Designing an antibody Fv against a TIGR04540 family protein

A lone tryptophan sits just ahead of three consecutive acidic residues in our target, a TIGR04540 family protein from Bacillales. The starting antibody Fv is modelled against this stretch and the neighbouring helices.

Target sequence, possibly one domain of the protein: MQVKMFYRTQREVGIIINQIVDAYWDEEICEKGLINQITRLYTNNKDRIYKGNEFTTVLKQQCGKRRLEVVERIINMQQTKQSIHK

Starting Fv: VH: QVQLVQSGGEVKKPGASVKVSCKASGYTYSPPSMSWVRQAPGQGLEWMGWINKIPEAVKYAQKVQGRVSMTIDTHTSTANMELRSLRSDDTAVYYCAKTLGSDNIFTTEGAMDVWGQGTTVTVSS VL: DVVMTQSPLSLPVTLGQPASISCRSSQSLLDSKGNNKLSWFQQRPGQSPRRLIYKASNRASGVPDRFSGSGSGTDFTLKISRVEAEDVGVYYCMQSLQKPRTFGGGTKVEIK

Predicted complex (target, then binder):
Amino acid sequence: MQVKMFYRTQREVGIIINQIVDAYWDEEICEKGLINQITRLYTNNKDRIYKGNEFTTVLKQQCGKRRLEVVERIINMQQTKQSIHK
Amino acid sequence: QVQLVQSGGEVKKPGASVKVSCKASGYTYSPPSMSWVRQAPGQGLEWMGWINKIPEAVKYAQKVQGRVSMTIDTHTSTANMELRSLRSDDTAVYYCAKTLGSDNIFTTEGAMDVWGQGTTVTVSS
Amino acid sequence: DVVMTQSPLSLPVTLGQPASISCRSSQSLLDSKGNNKLSWFQQRPGQSPRRLIYKASNRASGVPDRFSGSGSGTDFTLKISRVEAEDVGVYYCMQSLQKPRTFGGGTKVEIK
């Protein structure tokens, strides 16, 4: 069983972000699992995660600063490495 | 197939410092976290602490708080543990250990899947 | 800190006979998902620890099925159904409910 590709609401995305990041901090999933699941979630739900250059207000409130720092790091790392912008 | 290879054994005098390194191999990404455990001769396992780089956080066991620093060099995939102001009761084998766990939040596993070979640190006058 | 207490400290066993090791925690190890955050490790003489059991009862990959874990909350047991010569070593329980992680004192298994 895996994280869904698509979610309907920003709140649903926030719940899943919290579950993934918390599982990683609890040492229940590996870094590969953290990176892959966050990347998949972002790729398929961009407009629920970002509004312009910022996280959506719902995510800021629901996930908090520390979890979103993890998400931001992963997104920035993948965009820098992959050069997929073409 | 993650492997953890540690630096060689060391003999130190009381009051000195020691730095134990732990290089991860077989890993797609540089490991952003590492745990450290030590074992005095004839004694049990003692958790020393944990470092994470996503985001930056450390947690140290109270016994070594203030004397220990843990770092990870992502360029070399190498974790380091430095213990300062050494005492004779710091004589031990020092292990790094890594949690690989599951890659899925629905099939989670427990911590410390992979261990380094150990580094013997002897503190004697 | 969660205190982990193992018994016995030393366990001489006859080859082919069962062995049983107890671990108790100073507080429940159940997390909010109902998982017991308890692992068992084996340390053979001169070797690094090796994880045998996670979440109290799940065998790690490559661990023989003669090893089994049971228990919940504060009381846990590791069993070896038929001890083999290669099972000599020290066994540790560890809680991973919270940091700092804490280990039991160890149980030395020897062939008598």

All structures and binding effects here are computed estimates that experiments would have to confirm. Numbering is sequential along each chain, and each mutant is made from the baseline, the best design so far.

1. Heavy-chain S33K + T108S replaces two hydrogen-bonding residues: Ser33 in CDR-H1 meets target Glu31, and Thr108 in CDR-H3 meets target Glu28. The pair is predicted to be unfavorable for binding and is dropped. No reliable pose emerges, so neither replacement can be singled out, though lysine may be too long for the serine's place.

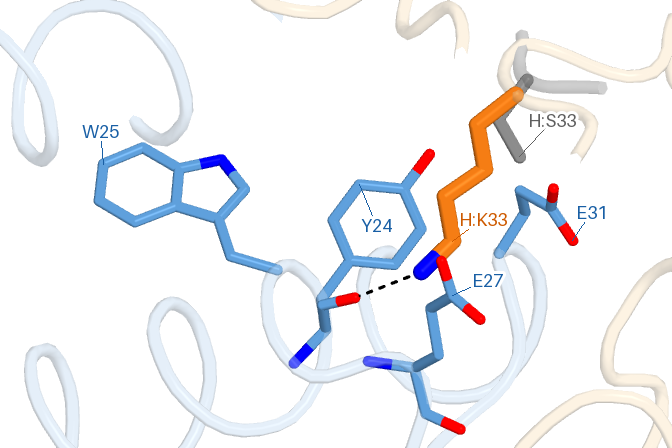
Heavy-chain S33K near target Tyr24, Trp25, Glu27 and Glu31, with the old side chain gray, the new one orange and the target's residues blue. In every panel, a dashed line is a polar contact in that particular model; the text counts only contacts that most of the models share.

2. Light-chain K33Y changes a CDR-L1 lysine that has no lasting contact with the target. Following the replacement, the modelled complex is about equally stable, and the baseline stays. The tyrosine lies against target Gln19 and Asp22 and hydrogen-bonds to the latter. Two costs may cancel that gain: light-chain Asp31 approaches the like-charged target Asp26, and light-chain Lys99 loses its salt bridge to target Glu27.

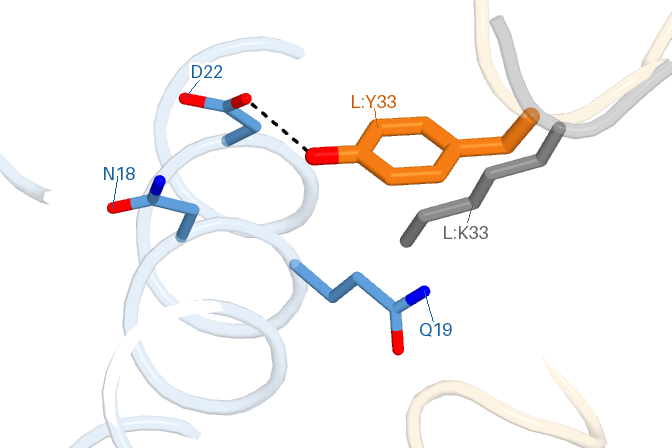
Light-chain K33Y, designs superimposed, near target Asn18, Gln19 and Asp22.

3. Heavy-chain Y29F + S102D alters a tyrosine resting on target Ile35 and a serine paired backbone to backbone with target Cys30. This is expected to lower affinity sharply and is set aside. The pose is uncertain, but the missing tyrosine hydroxyl or the added charge near an acidic loop could be responsible.

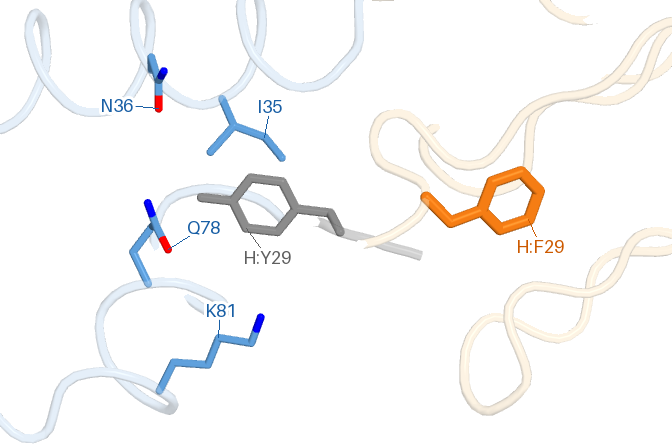
Heavy-chain Y29F, designs superimposed, near target Ile35, Asn36, Gln78 and Lys81.

4. Next is heavy-chain Y27E + light-chain K99H. The tyrosine hydrogen-bonds to target Glu31, while the lysine bonds to the target's Trp25 backbone and pairs with its Glu27. Predicted affinity is far lower than that of the baseline, which stands. There is no dependable pose, but adding an acid and removing a positive charge plausibly suits this acidic surface poorly.

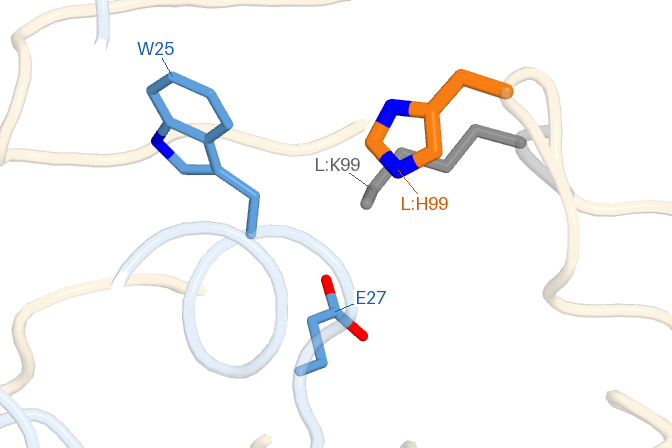
Light-chain K99H near target Trp25 and Glu27.

5. Heavy-chain I54L + light-chain S96R changes a CDR-H2 isoleucine that grazes target Tyr24, Trp25, Leu34, Val70 and Arg73, and a CDR-L3 serine with no regular partner. This mutant is predicted to stick better than the baseline and takes its place. Leucine settles against target Val70 and Arg73, while arginine bonds to the target's Asp26 backbone and forms a salt bridge with its Glu28. Closer packing, the new charge pair or both may outweigh the polar contacts lost elsewhere.

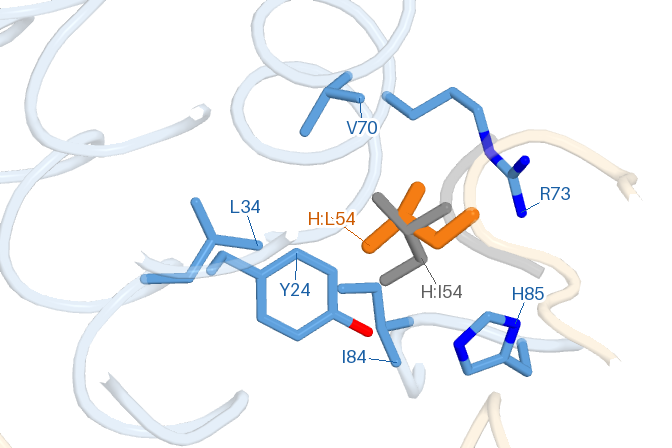
Heavy-chain I54L near target Tyr24, Leu34, Val70 and Arg73.

6. Heavy-chain L54V + light-chain R96Y revisits the leucine on target Val70 and Arg73 and the arginine at target Asp26 and Glu28. The computed result is a large loss in affinity, so both residues stay. The mutant cannot be placed reliably. Valine may be too short to reach the helix, and tyrosine may be too bulky beside the acidic loop.

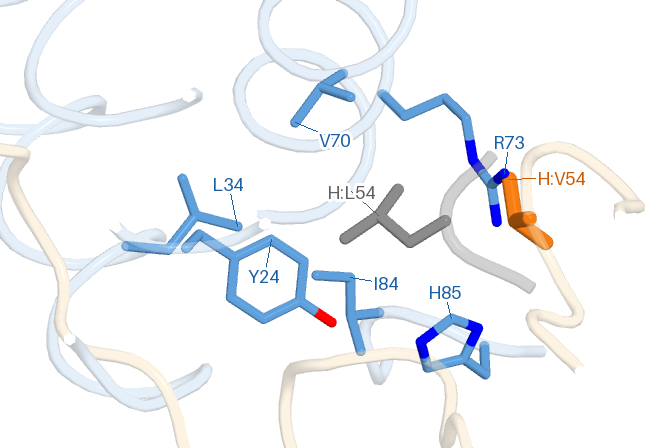
Heavy-chain L54V, designs superimposed, near target Tyr24, Leu34, Val70 and Arg73.

7. Heavy-chain S102Y + F106Y changes CDR-H3, where the serine makes backbone hydrogen bonds with target Glu28 and Cys30 and the phenylalanine leans on target Val3. The pair is predicted to be neutral for binding and is not kept. Heavy-chain Tyr102 only brushes target Ile29 and Cys30, while heavy-chain Tyr106 covers target Met1, Gln2 and Val3. Broader packing may offset the lost bonds.

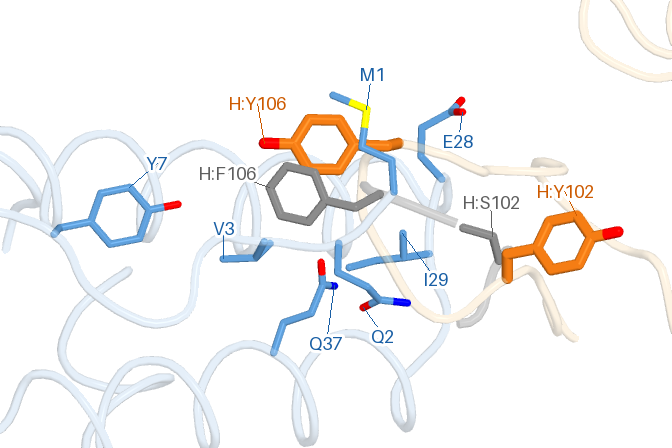
Heavy-chain S102Y + F106Y near target Met1, Gln2, Val3, Glu28 and Ile29.

8. Light-chain Y54S shrinks a framework tyrosine that makes no consistent target contact. Afterwards the complex is computed to be about as stable as before, and the baseline is unchanged. Serine finds no partner either, which probably explains the indifference.

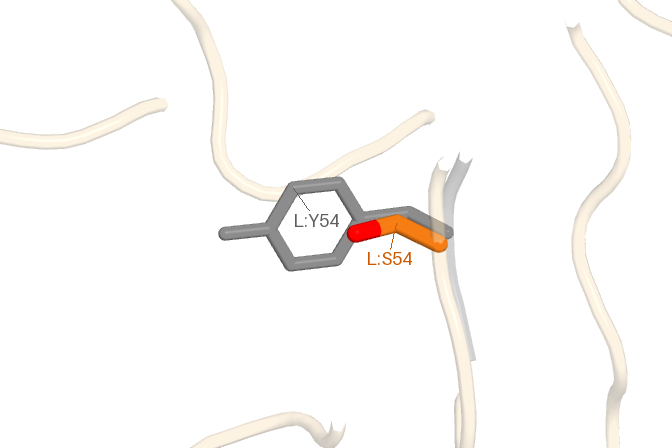
Light-chain Y54S, designs superimposed, with no target residue near enough to draw.

9. Heavy-chain T99N + light-chain R96S replaces a threonine lying against target Glu27 and the arginine engaging target Asp26 and Glu28. This is expected to leave affinity intact, and the baseline stays. Asparagine bonds to the target's Glu27 backbone, serine skims its Glu28, and heavy-chain Asn104 and Thr108 regain hydrogen bonds. The arginine thus seems dispensable when other contacts compensate.

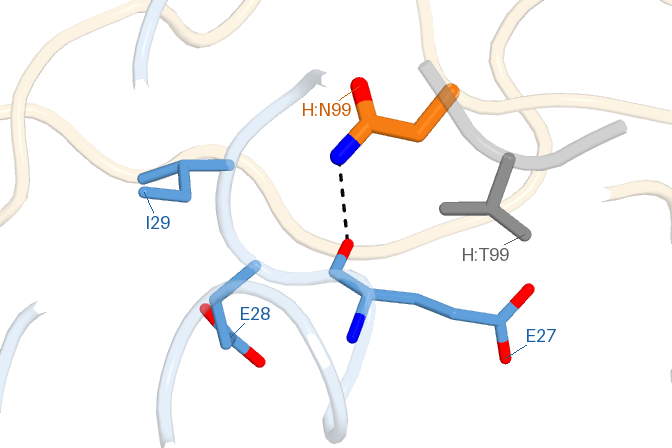
Heavy-chain T99N near target Glu27, Glu28 and Ile29.

10. Heavy-chain T28V + E56Y alters a threonine with no settled contact and a glutamate at the fringe of target Arg66 and Arg73. Predicted affinity is similar to the baseline's, and neither replacement is retained. Valine stays unengaged and tyrosine just reaches target Arg66, suggesting that both positions are peripheral in this pose.

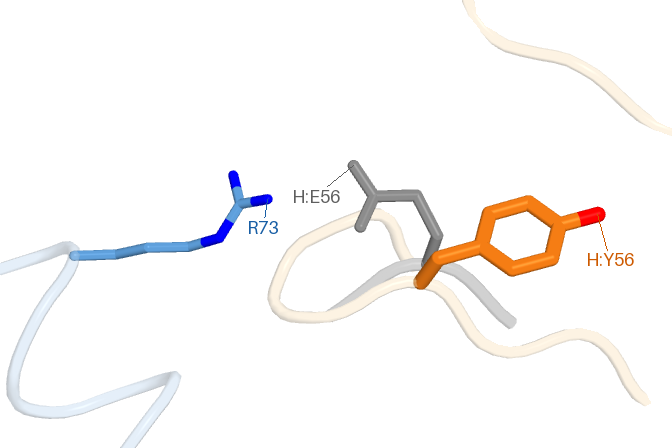
Heavy-chain E56Y near target Arg73.

11. Heavy-chain L100E replaces a CDR-H3 leucine whose backbone pairs with that of target Cys30. The mutant is predicted to hold the target better and becomes the baseline. The glutamate itself hardly meets Cys30, but heavy-chain Trp50 now contacts target Glu27, and heavy-chain Thr99 and Ser102 bond to the target backbone at Glu27 and Glu28. The benefit therefore looks indirect, perhaps from a better-seated loop.

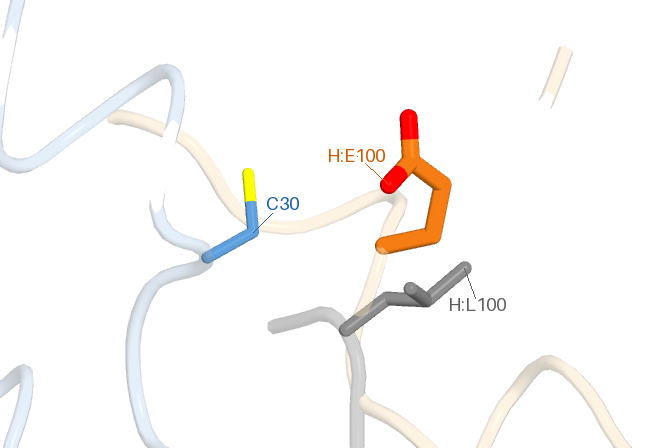
Heavy-chain L100E near target Cys30.

12. Heavy-chain P32E + light-chain K33Y changes a proline resting on target Glu31 and the unengaged CDR-L1 lysine. The computed result is a gain in affinity, and both carry forward. The glutamate lies against target Glu31 with a backbone hydrogen bond, while the tyrosine grazes target Gln19. Heavy-chain Thr28 and Asp103 gain packing against target Lys32, although heavy-chain Asn52 leaves target Tyr24. A closer fit around CDR-H1 may outweigh the adjacent acids, but neither replacement is tested alone on this baseline.

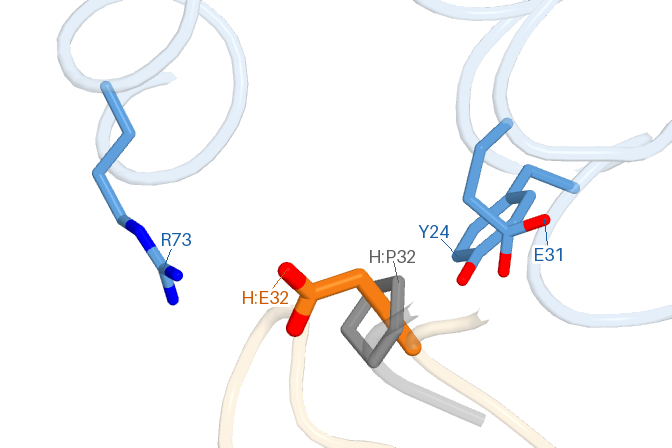
Heavy-chain P32E near target Tyr24, Glu31 and Arg73.

13. Heavy-chain K98N + light-chain K99V removes two lysines, salt-bridged to target Glu31 and Glu27 respectively. The second also bonds to the target's Trp25 backbone. The pair is predicted to be strongly unfavorable for binding and is discarded. Neither new residue keeps hold of the target, and salt bridges gained elsewhere apparently cannot make up for two well-placed positive charges.

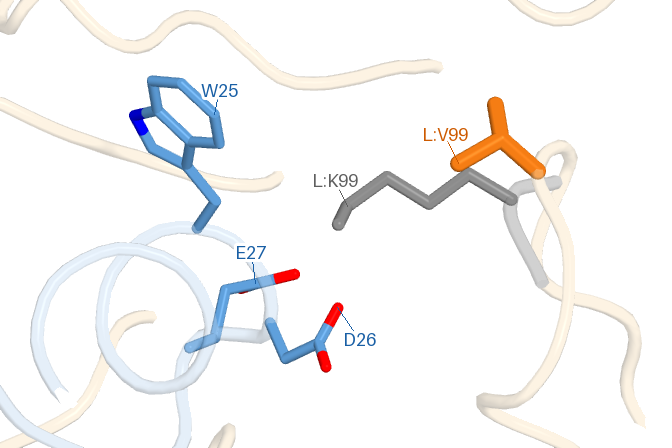
Light-chain K99V near target Trp25, Asp26 and Glu27.

14. Heavy-chain N104I + G110P changes an asparagine that bonds to the target's Met1 backbone and touches its Gln2, and a glycine whose backbone bonds to target Glu28. With these replacements the modelled complex is far less stable, so the baseline holds. Isoleucine only brushes target Gln37, and proline has no lasting contact. Isoleucine lacks the side-chain amide, while proline lacks a backbone NH and restricts loop shape, so either could disturb CDR-H3.

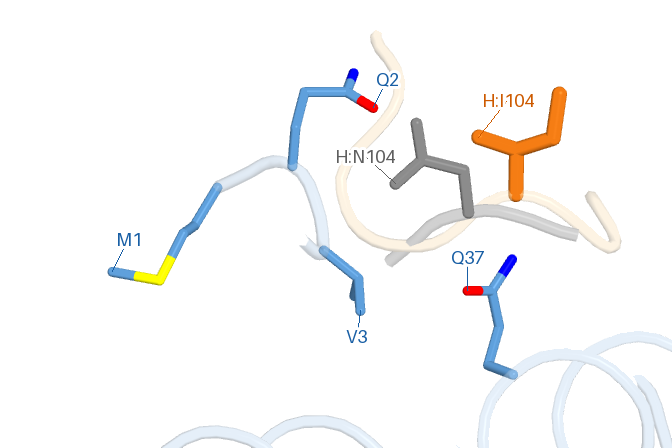
Heavy-chain N104I near target Met1, Gln2, Val3 and Gln37.

15. Light-chain K37Y + K99N replaces one lysine bridging target Asp26 and Glu28 and another holding target Trp25 and Glu27. This is expected to lower affinity and is not adopted. Tyrosine scarcely reaches target Glu28, asparagine finds no partner, and light-chain Arg101 lets go of target Asp26. Reduced positive charge against the acidic stretch is again the likely cause.

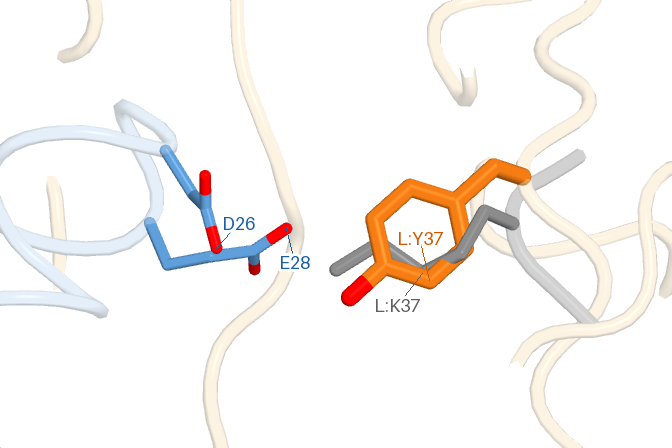
Light-chain K37Y near target Asp26 and Glu28.

16. Heavy-chain L54E + F106V alters a leucine now resting on target Tyr24, with a backbone bond to target Trp25, and a phenylalanine spanning target Met1, Gln2 and Val3. Computed affinity is lower, and the baseline remains. Glutamate shifts to target Arg73, and valine falls short of target Val3. Losing hydrophobic contact at either site could account for the decline.

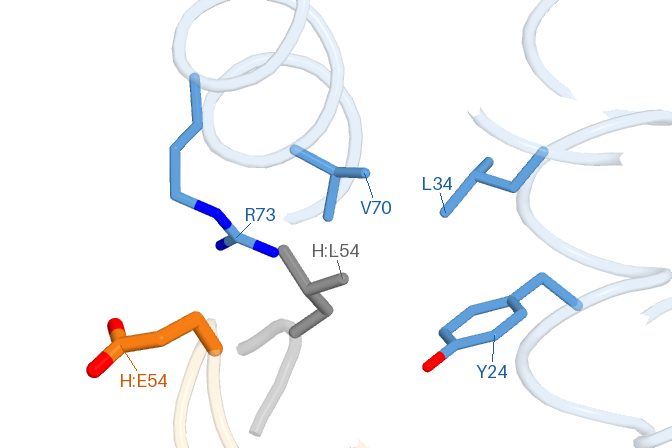
Heavy-chain L54E near target Tyr24, Leu34, Val70 and Arg73.

17. Heavy-chain Y29G removes a ring that lies across target Glu31, Lys32 and Ile35. The mutant is predicted to stick far worse than the baseline and is rejected. Glycine makes no persistent contact, and nearby heavy-chain Thr28 and Ser33 also lose interactions. This single replacement isolates the tyrosine, which probably both covers the target helix and steadies CDR-H1.

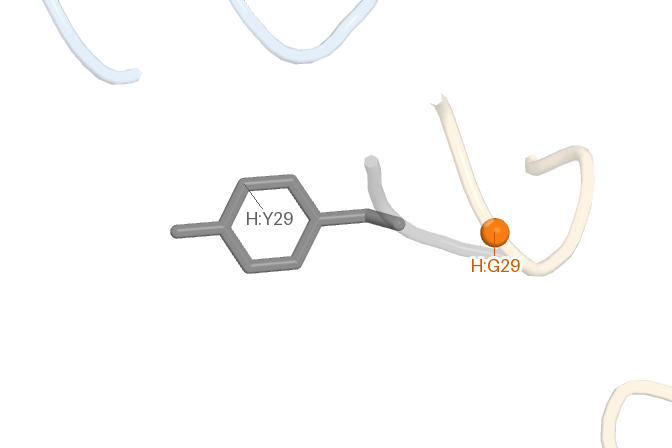
Heavy-chain Y29G, designs superimposed, with no target residue near enough to draw.

The best design is mutant 12, which carries heavy-chain P32E + I54L + L100E and light-chain K33Y + S96R. It is predicted to bind far better than the starting Fv, and its interface is modelled with confidence.

Final Fv: VH: QVQLVQSGGEVKKPGASVKVSCKASGYTYSPESMSWVRQAPGQGLEWMGWINKLPEAVKYAQKVQGRVSMTIDTHTSTANMELRSLRSDDTAVYYCAKTEGSDNIFTTEGAMDVWGQGTTVTVSS VL: DVVMTQSPLSLPVTLGQPASISCRSSQSLLDSYGNNKLSWFQQRPGQSPRRLIYKASNRASGVPDRFSGSGSGTDFTLKISRVEAEDVGVYYCMQRLQKPRTFGGGTKVEIK

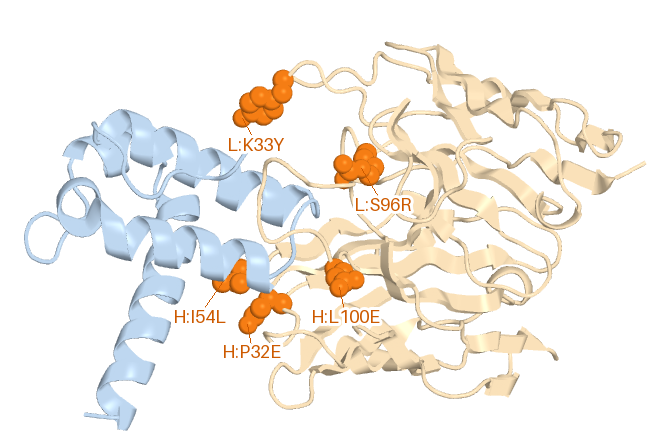
The final complex, with the target pale blue, the binder pale orange and the side chains that differ from the start as orange spheres.

The predictions favor positive side chains facing the target's acids: light-chain Lys37, Lys99 and Arg101 around target Asp26, Glu27 and Glu28, and heavy-chain Lys98 at target Glu31. Light-chain Arg96 joins them but appears replaceable.

Around these charges, the models favor substantial packing groups: heavy-chain Tyr29 on the target's Ile35 helix, heavy-chain Leu54 by target Tyr24, and heavy-chain Ile105 and Phe106 at target Val3. Heavy-chain Asn104 and Gly110 supply hydrogen bonds. Glutamate is accommodated at heavy-chain position 32 and favored at 100, so an acid's placement seems to matter more than net charge.

The predictions argue most directly against stripping the ring from heavy-chain Tyr29. With less certainty, since the evidence comes from paired replacements, they also discourage removing the salt-bridging lysines, putting valine or glutamate at heavy-chain position 54, and trading the hydrogen-bond donors at heavy-chain positions 104 and 110 for nonpolar residues.